Designing a minibinder for the N,N-dimethylformamidase alpha subunit

How does a small protein grip a surface that mixes exposed backbone, greasy side chains and positive charges? This site on the N,N-dimethylformamidase alpha subunit from Sphingomonadales presents all three to a 74-residue minibinder. Every structure and outcome here is a computed prediction, not an experimental measurement.

Target sequence: MQYPQAIRDRQADYVFMFDRRLAQKLATTITERMIEEHRRKPLGQHSDALERVLNFFRRGGLAGKVGIFQPDPARPVYRLIRFPGVRGGSATIIDGEPATSLAEAHHAAFLQRIADLNAQLAGDEA

Starting binder: GPSPFRIVVEPDPDDPDDWIFEVLDRDGNVLLRVRGLPDVIIQGPDSITLTFHDPDEGTYTLVVFLDGRWRRFQ

Predicted structure:
Amino acid sequence: MQYPQAIRDRQADYVFMFDRRLAQKLATTITERMIEEHRRKPLGQHSDALERVLNFFRRGGLAGKVGIFQPDPARPVYRLIRFPGVRGGSATIIDGEPATSLAEAHHAAFLQRIADLNAQLAGDEA
Amino acid sequence: GPSPFRIVVEPDPDDPDDWIFEVLDRDGNVLLRVRGLPDVIIQGPDSITLTFHDPDEGTYTLVVFLDGRWRRFQ
């Protein structure tokens, strides 16, 4: 299946600009307290502040999106994967100890996304 | 053994901050095409299960079968 070439327009440029400023602001809100909130309850209802960060991770322009992969539904072994950023690329396993529960996997993904956010903000400023 | 499913991901041409996620069979037929990336992918022998967390629709699951059927659970 072919997709049309990406179209650059004023709306796309505007969204990119707001996403960067939002990303910077949200990064300042990620505290040890927020990380502990997520660790205790990675799934379910969260505080408004944590939900804003989680929603940004799902919808924002963070490169190298992270997902959770269970290769065998009969085994509670979960790996973090990175989705490719280009058509036809392959998802890759992120090195590390696999999680042994879905909740643990979600928390590991959250920590990886925070690291990715901070790395992207630092790289983009150069 | 090798998965009977192939996953293709690409930037959404209409929204540079979003993604098109596709599940294909071994012959390259598109079994499912959605906007957004799943949080969880569970690979079974005759189905692939995808969990999404959408701020507007909440958490939902799509199960995609090799015959091209799919079901949504919420």

Initially, the binder's fourth strand pairs with the target's backbone at Ile68 and Gln70, using Asp39, Ile41 and Gln43. Binder Val9, Phe21, Leu37, Pro38 and Ile41 gather around target Phe83. Each candidate is made from, and compared with, the current lead, beginning with this design.

1. Could D17W/L37Q boost predicted affinity for the target? Result: No, it is predicted to reduce binding. Of these two binder loop residues, Trp17 settles against target Val15, while Gln37 gives up packing on target Lys65 and Phe83 for contact with Leu62 and hydrogen bonds to Lys65 and the Arg58 and Gly60 backbone. Those bonds may not repay the lost packing, though either change could be responsible.

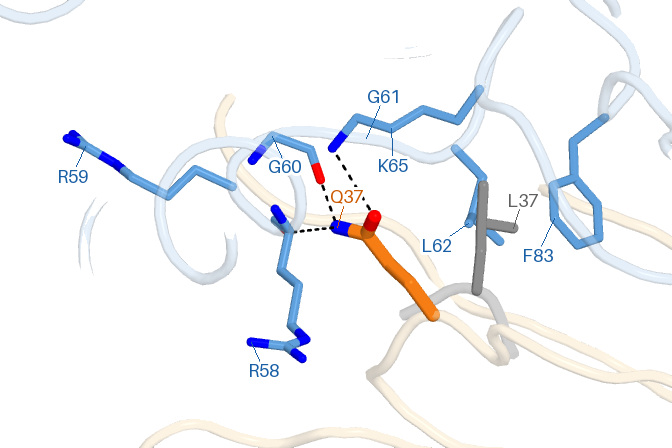
L37Q near target Arg58, Gly60, Lys65 and Phe83, with the old side chain gray, the new one orange and target residues blue. Only one of the repeated predictions is pictured each time, with dashes for its possible hydrogen bonds; only those that persist from model to model count as bonds in the text.

2. Is D17Q/P55Q worse at binding than the current lead? Result: No, it is predicted to be better, and it becomes the lead. Both loop glutamines only graze the target, Gln17 at its Met17 and Gly61, Gln55 at its Asn55 and Arg58. The binder shifts, loosening its Phe21 from target Phe83. These contacts do not explain the gain.

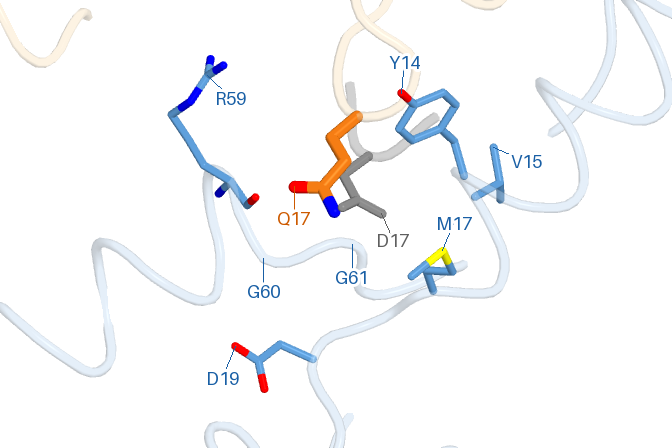
D17Q beside target Met17, Arg59 and Gly61.

3. Quick check on P13V/D18R/G44I: gain, loss, or wash? Result: A large predicted loss. These binder loop positions had little or no target contact, yet the candidate cannot be placed reliably. Replacing proline and glycine may disturb the loops, or the added positive charge may suit this arginine-rich site poorly.

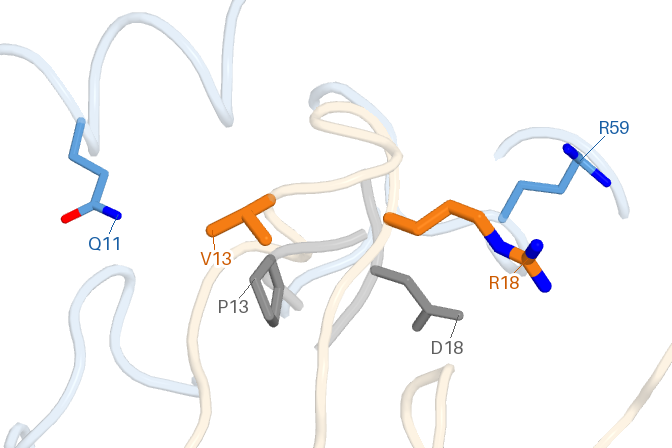
D18R and P13V with target Gln11 and Arg59.

4. Could P16E strengthen modelled binding? Result: No, it is expected to weaken it. Binder Pro16 had no lasting contact, and glutamate merely brushes target Val15. The binder moves, its Trp19 leaving target Gly85 while other contacts form. Proline's rigidity may help shape this loop.

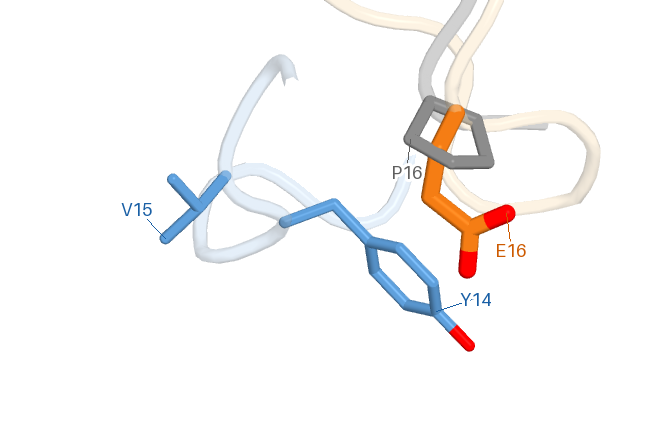
P16E near target Tyr14 and Val15, with the old binder laid onto the new pose.

5. Does F21I bind less well than the current lead? Result: Yes, it is predicted to be worse. On the binder's second strand, Phe21 lightly touched target Phe83, whereas isoleucine finds no steady partner. Packing on target Arg58 and Arg87 also disappears, so the ring may support the surrounding interface.

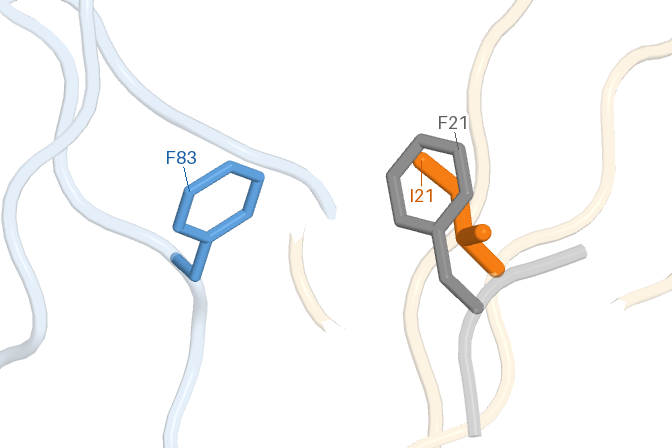
F21I beside target Phe83.

6. Is Q17I a gain, a loss, or a wash? Result: A predicted wash, so the binder keeps Gln17. Isoleucine exchanges glancing contacts with target Met17 and Gly61 for packing against Val15, with no evident net benefit.

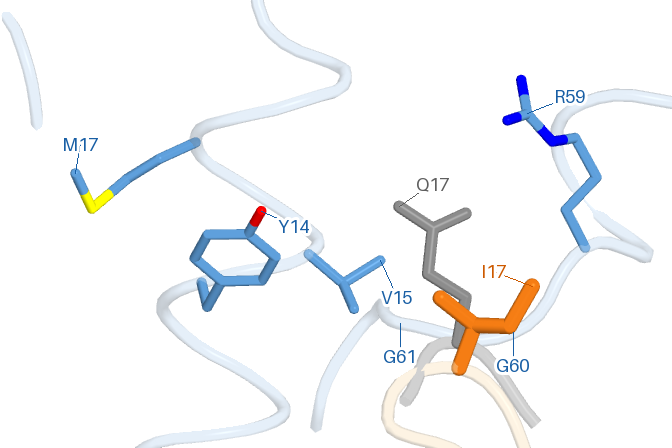
Q17I among target Val15, Met17 and Gly61.

7. Could I41V raise computed affinity? Result: No, it is predicted to lower it. In the binder's pairing strand, valine preserves the backbone bonds to target Ile68 and Gln70 and still meets Phe69 and Phe83. Being one carbon smaller, it probably fills the space by those rings less completely.

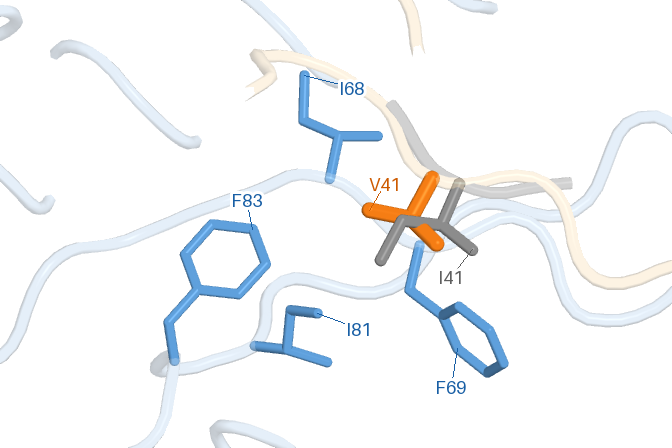
I41V with target Ile68, Phe69, Ile81 and Phe83.

8. Is V40I a weaker binder than the current lead? Result: Yes, it is predicted to be far weaker. Binder Val40 rested against target Ile68 and Leu102, but isoleucine retains only Leu102 as the binder moves. This spot on the pairing strand seems too tight for an extra carbon.

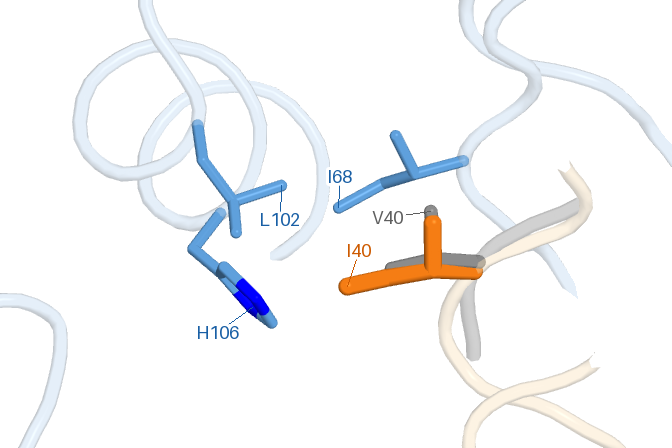
V40I with target Ile68, Leu102 and His106.

9. What about Q17L: gain, loss, or wash? Result: A predicted gain, and the new lead. Binder Leu17 only skims target Arg59 and Gly61, while its neighbor Pro16 now leans on target Val15. The benefit may come from how the whole loop sits.

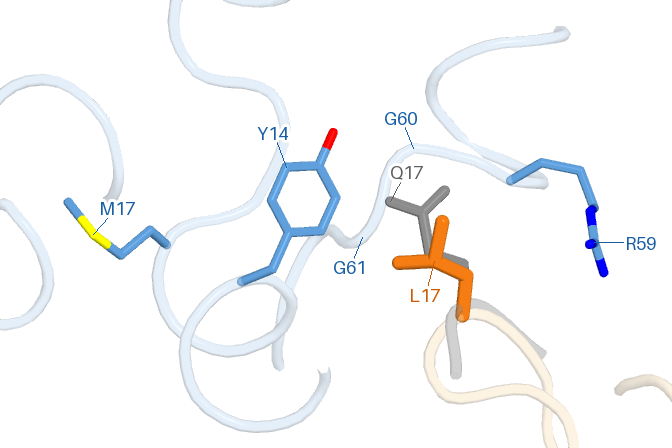
Q17L near target Met17, Arg59 and Gly61.

10. Could V8A/I42T/Q55P tighten modelled binding? Result: Yes, it is predicted to do so, and all three changes carry forward. On the binder's first strand, Ala8 keeps contact with target Arg87. Binder Thr42 still lies against target Gln70 and Pro73 and adds a hydrogen bond to Gln70, which isoleucine's side chain cannot make. The binder's restored Pro55 meets target Arg58, and its Ile7 gains target Phe83 and Pro84. No single change can be credited.

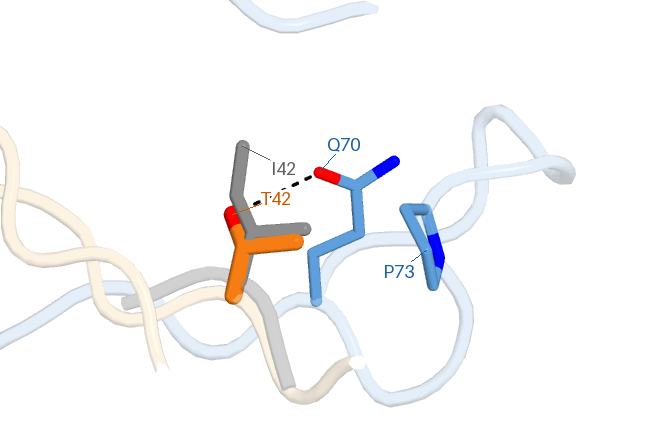
I42T beside target Gln70 and Pro73.

11. Does D18Y/L37N/I41G fall below the current lead? Result: Yes, its predicted binding is far worse. No dependable bound arrangement emerges. The changes remove binder Asp18, which formed a salt bridge with target Arg59, and two hydrophobic side chains that touched target Phe83. Any of these could matter.

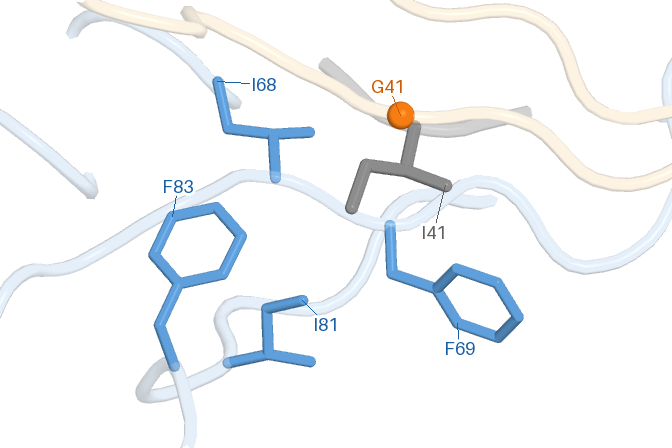
I41G near target Phe69 and Phe83, with the variant laid onto the earlier design's pose.

12. Quick check on E10Q/F21Y/I41Y: gain, loss, or wash? Result: A large predicted loss. Neutralizing binder Glu10 removes its salt bridge with target Arg10. Binder Tyr21 still reaches target Phe83, but the binder's Tyr41, Leu37 and Pro38 no longer do. Bulky Tyr41 may disrupt that cluster, although its effect is not isolated.

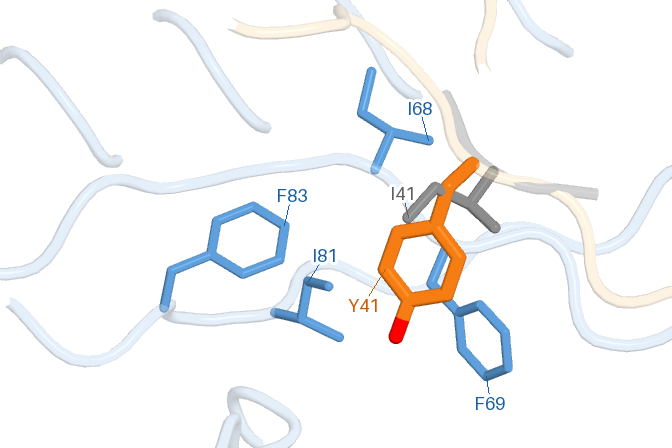
I41Y with target Ile68, Phe69, Ile81 and Phe83.

13. Could I7M/F21G improve predicted affinity? Result: No, it is expected to reduce it. On the binder's first strand, Met7 holds target Phe83 but lets go of Pro84. Binder Gly21 has no side chain to offer Phe83. Thinner hydrophobic cover over this patch is a plausible cause.

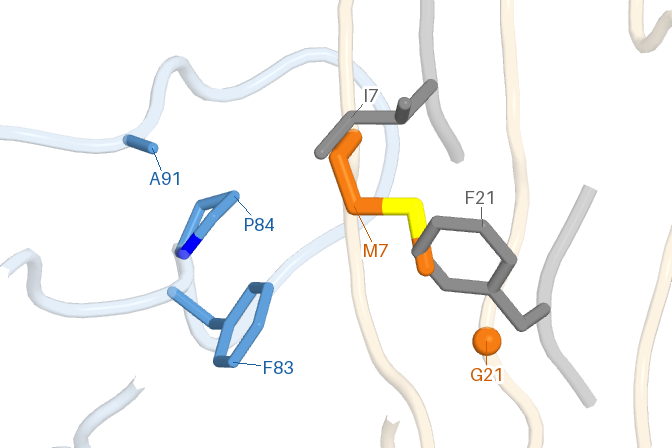
I7M and F21G near target Phe83, Pro84 and Ala91.

14. Is P11E/D39I worse at binding than the current lead? Result: Yes, it is predicted to be much worse. Replacing Pro11 in the binder's first strand loses its contact with target Tyr14. Binder Ile39 keeps the backbone bond to target Ile68 and adds packing against His106, but contacts with target Met17 and Leu43 vanish elsewhere. Either change may be at fault.

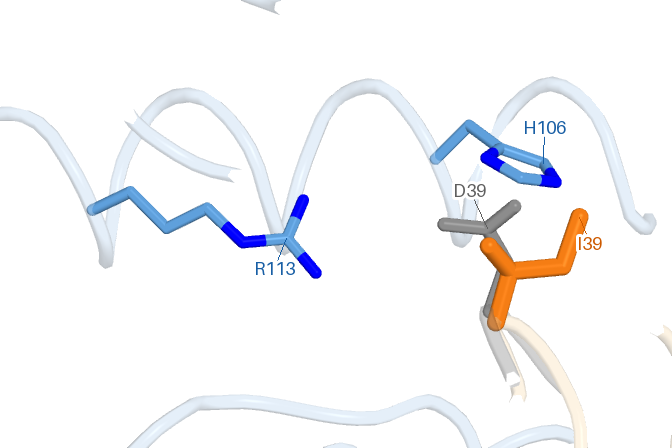
D39I beside target His106 and Arg113.

15. Is L37I/P55N a gain, a loss, or a wash? Result: A predicted loss. Binder Ile37 retains target Lys65 and Phe83, but the adjacent Pro38 slips off Phe83. Binder Asn55 only grazes target Arg58, where proline sat snugly. Looser packing in either loop could account for the decline.

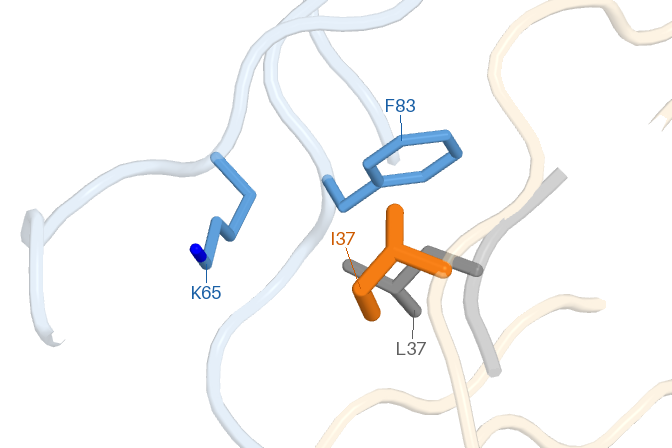
L37I with target Lys65 and Phe83.

16. Could Q43P boost computed binding? Result: No, it is predicted to weaken it. Proline lacks a backbone NH and fits strands poorly, which probably explains why the binder loses this position's hydrogen bond to target Gln70. Contact with target Pro71 goes too, and binder Ile41 parts from target Phe69.

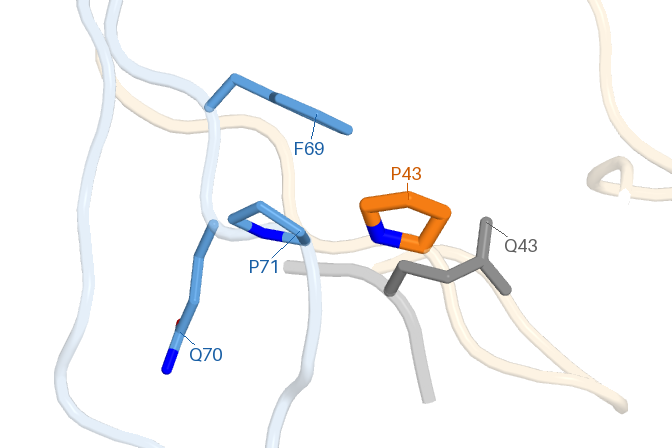
Q43P alongside target Phe69, Gln70 and Pro71.

17. Does L17F bind less well than the current lead? Result: No, it is predicted to be about equivalent, and leucine stays. The ring rests on target Val15 instead of Arg59, while binder Pro16 loses target Met17. The exchanged contacts appear to balance.

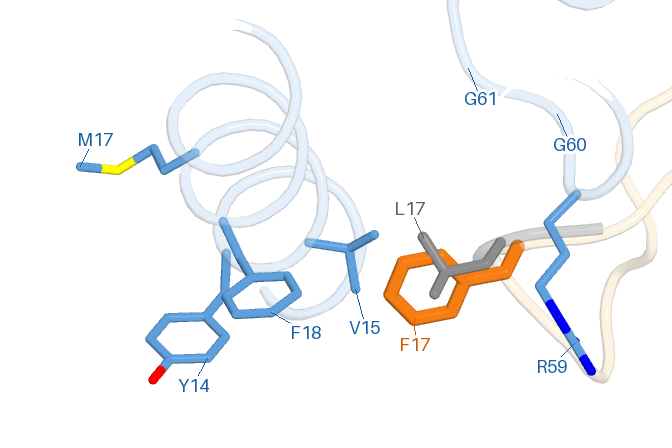
L17F among target Val15, Met17 and Arg59.

18. What about L17Y/I41Y/D54V: gain, loss, or wash? Result: A large predicted loss. Binder Tyr17 keeps target Arg59 and adds a backbone bond to Gly60, while binder loop position 54 still has no steady contact. Binder Tyr41 again misses target Phe83, now touching Ile81 as well as Phe69. That recurrence makes it a suspect, though it is never tested alone.

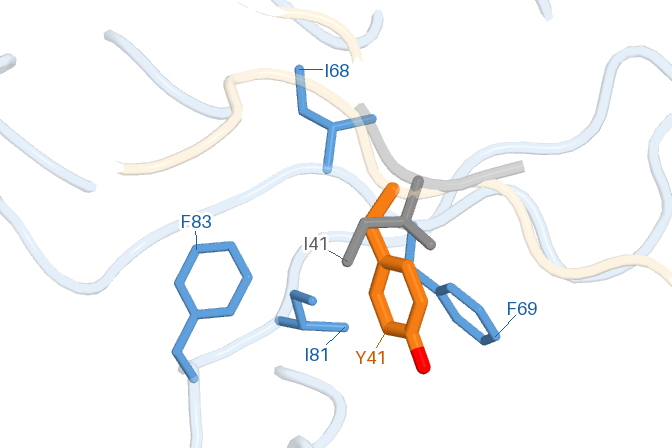
I41Y near target Phe69, Ile81 and Phe83.

The best design overall is candidate 10. It differs from the start by V8A/D17L/I42T and is predicted to bind far better, with a confidently modelled interface.

Final binder: GPSPFRIAVEPDPDDPLDWIFEVLDRDGNVLLRVRGLPDVITQGPDSITLTFHDPDEGTYTLVVFLDGRWRRFQ

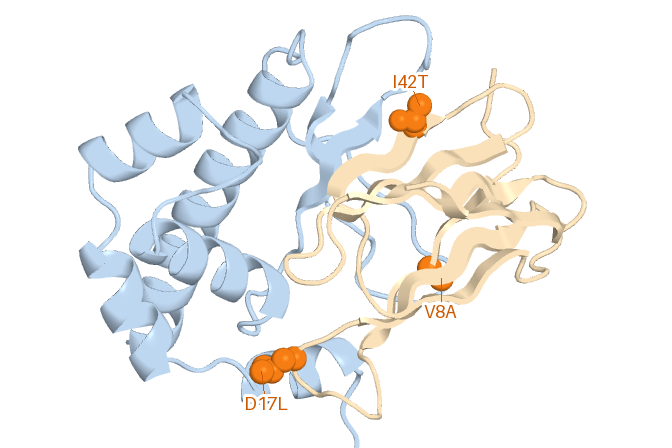
The final complex, with the target pale blue, the binder pale orange and side chains that differ from the start as orange spheres.

What does this target want? The predictions favor a binder strand, positions 39 to 43, that pairs with the backbone of target Ile68 and Gln70 and carries closely sized side chains: valine at 40 and isoleucine at 41. Threonine at 42 adds a hydrogen bond, though its benefit is not isolated. Around target Phe83, they favor hydrophobic cover from binder Ile7, Val9, Phe21, Leu37 and Pro38.

At the rim, the favored design sets acids against the target's arginines: binder Glu10 with Arg10, binder Asp15 and Asp18 with Arg59, and binder Glu22 with Arg87. Proline suits binder position 16, and leucine or phenylalanine suits 17. The predictions argue against enlarging the binder's Val40, shrinking its Ile41, removing its Phe21 ring or placing proline at 43, and, less certainly, against tyrosine at 41 or a polar residue at 37.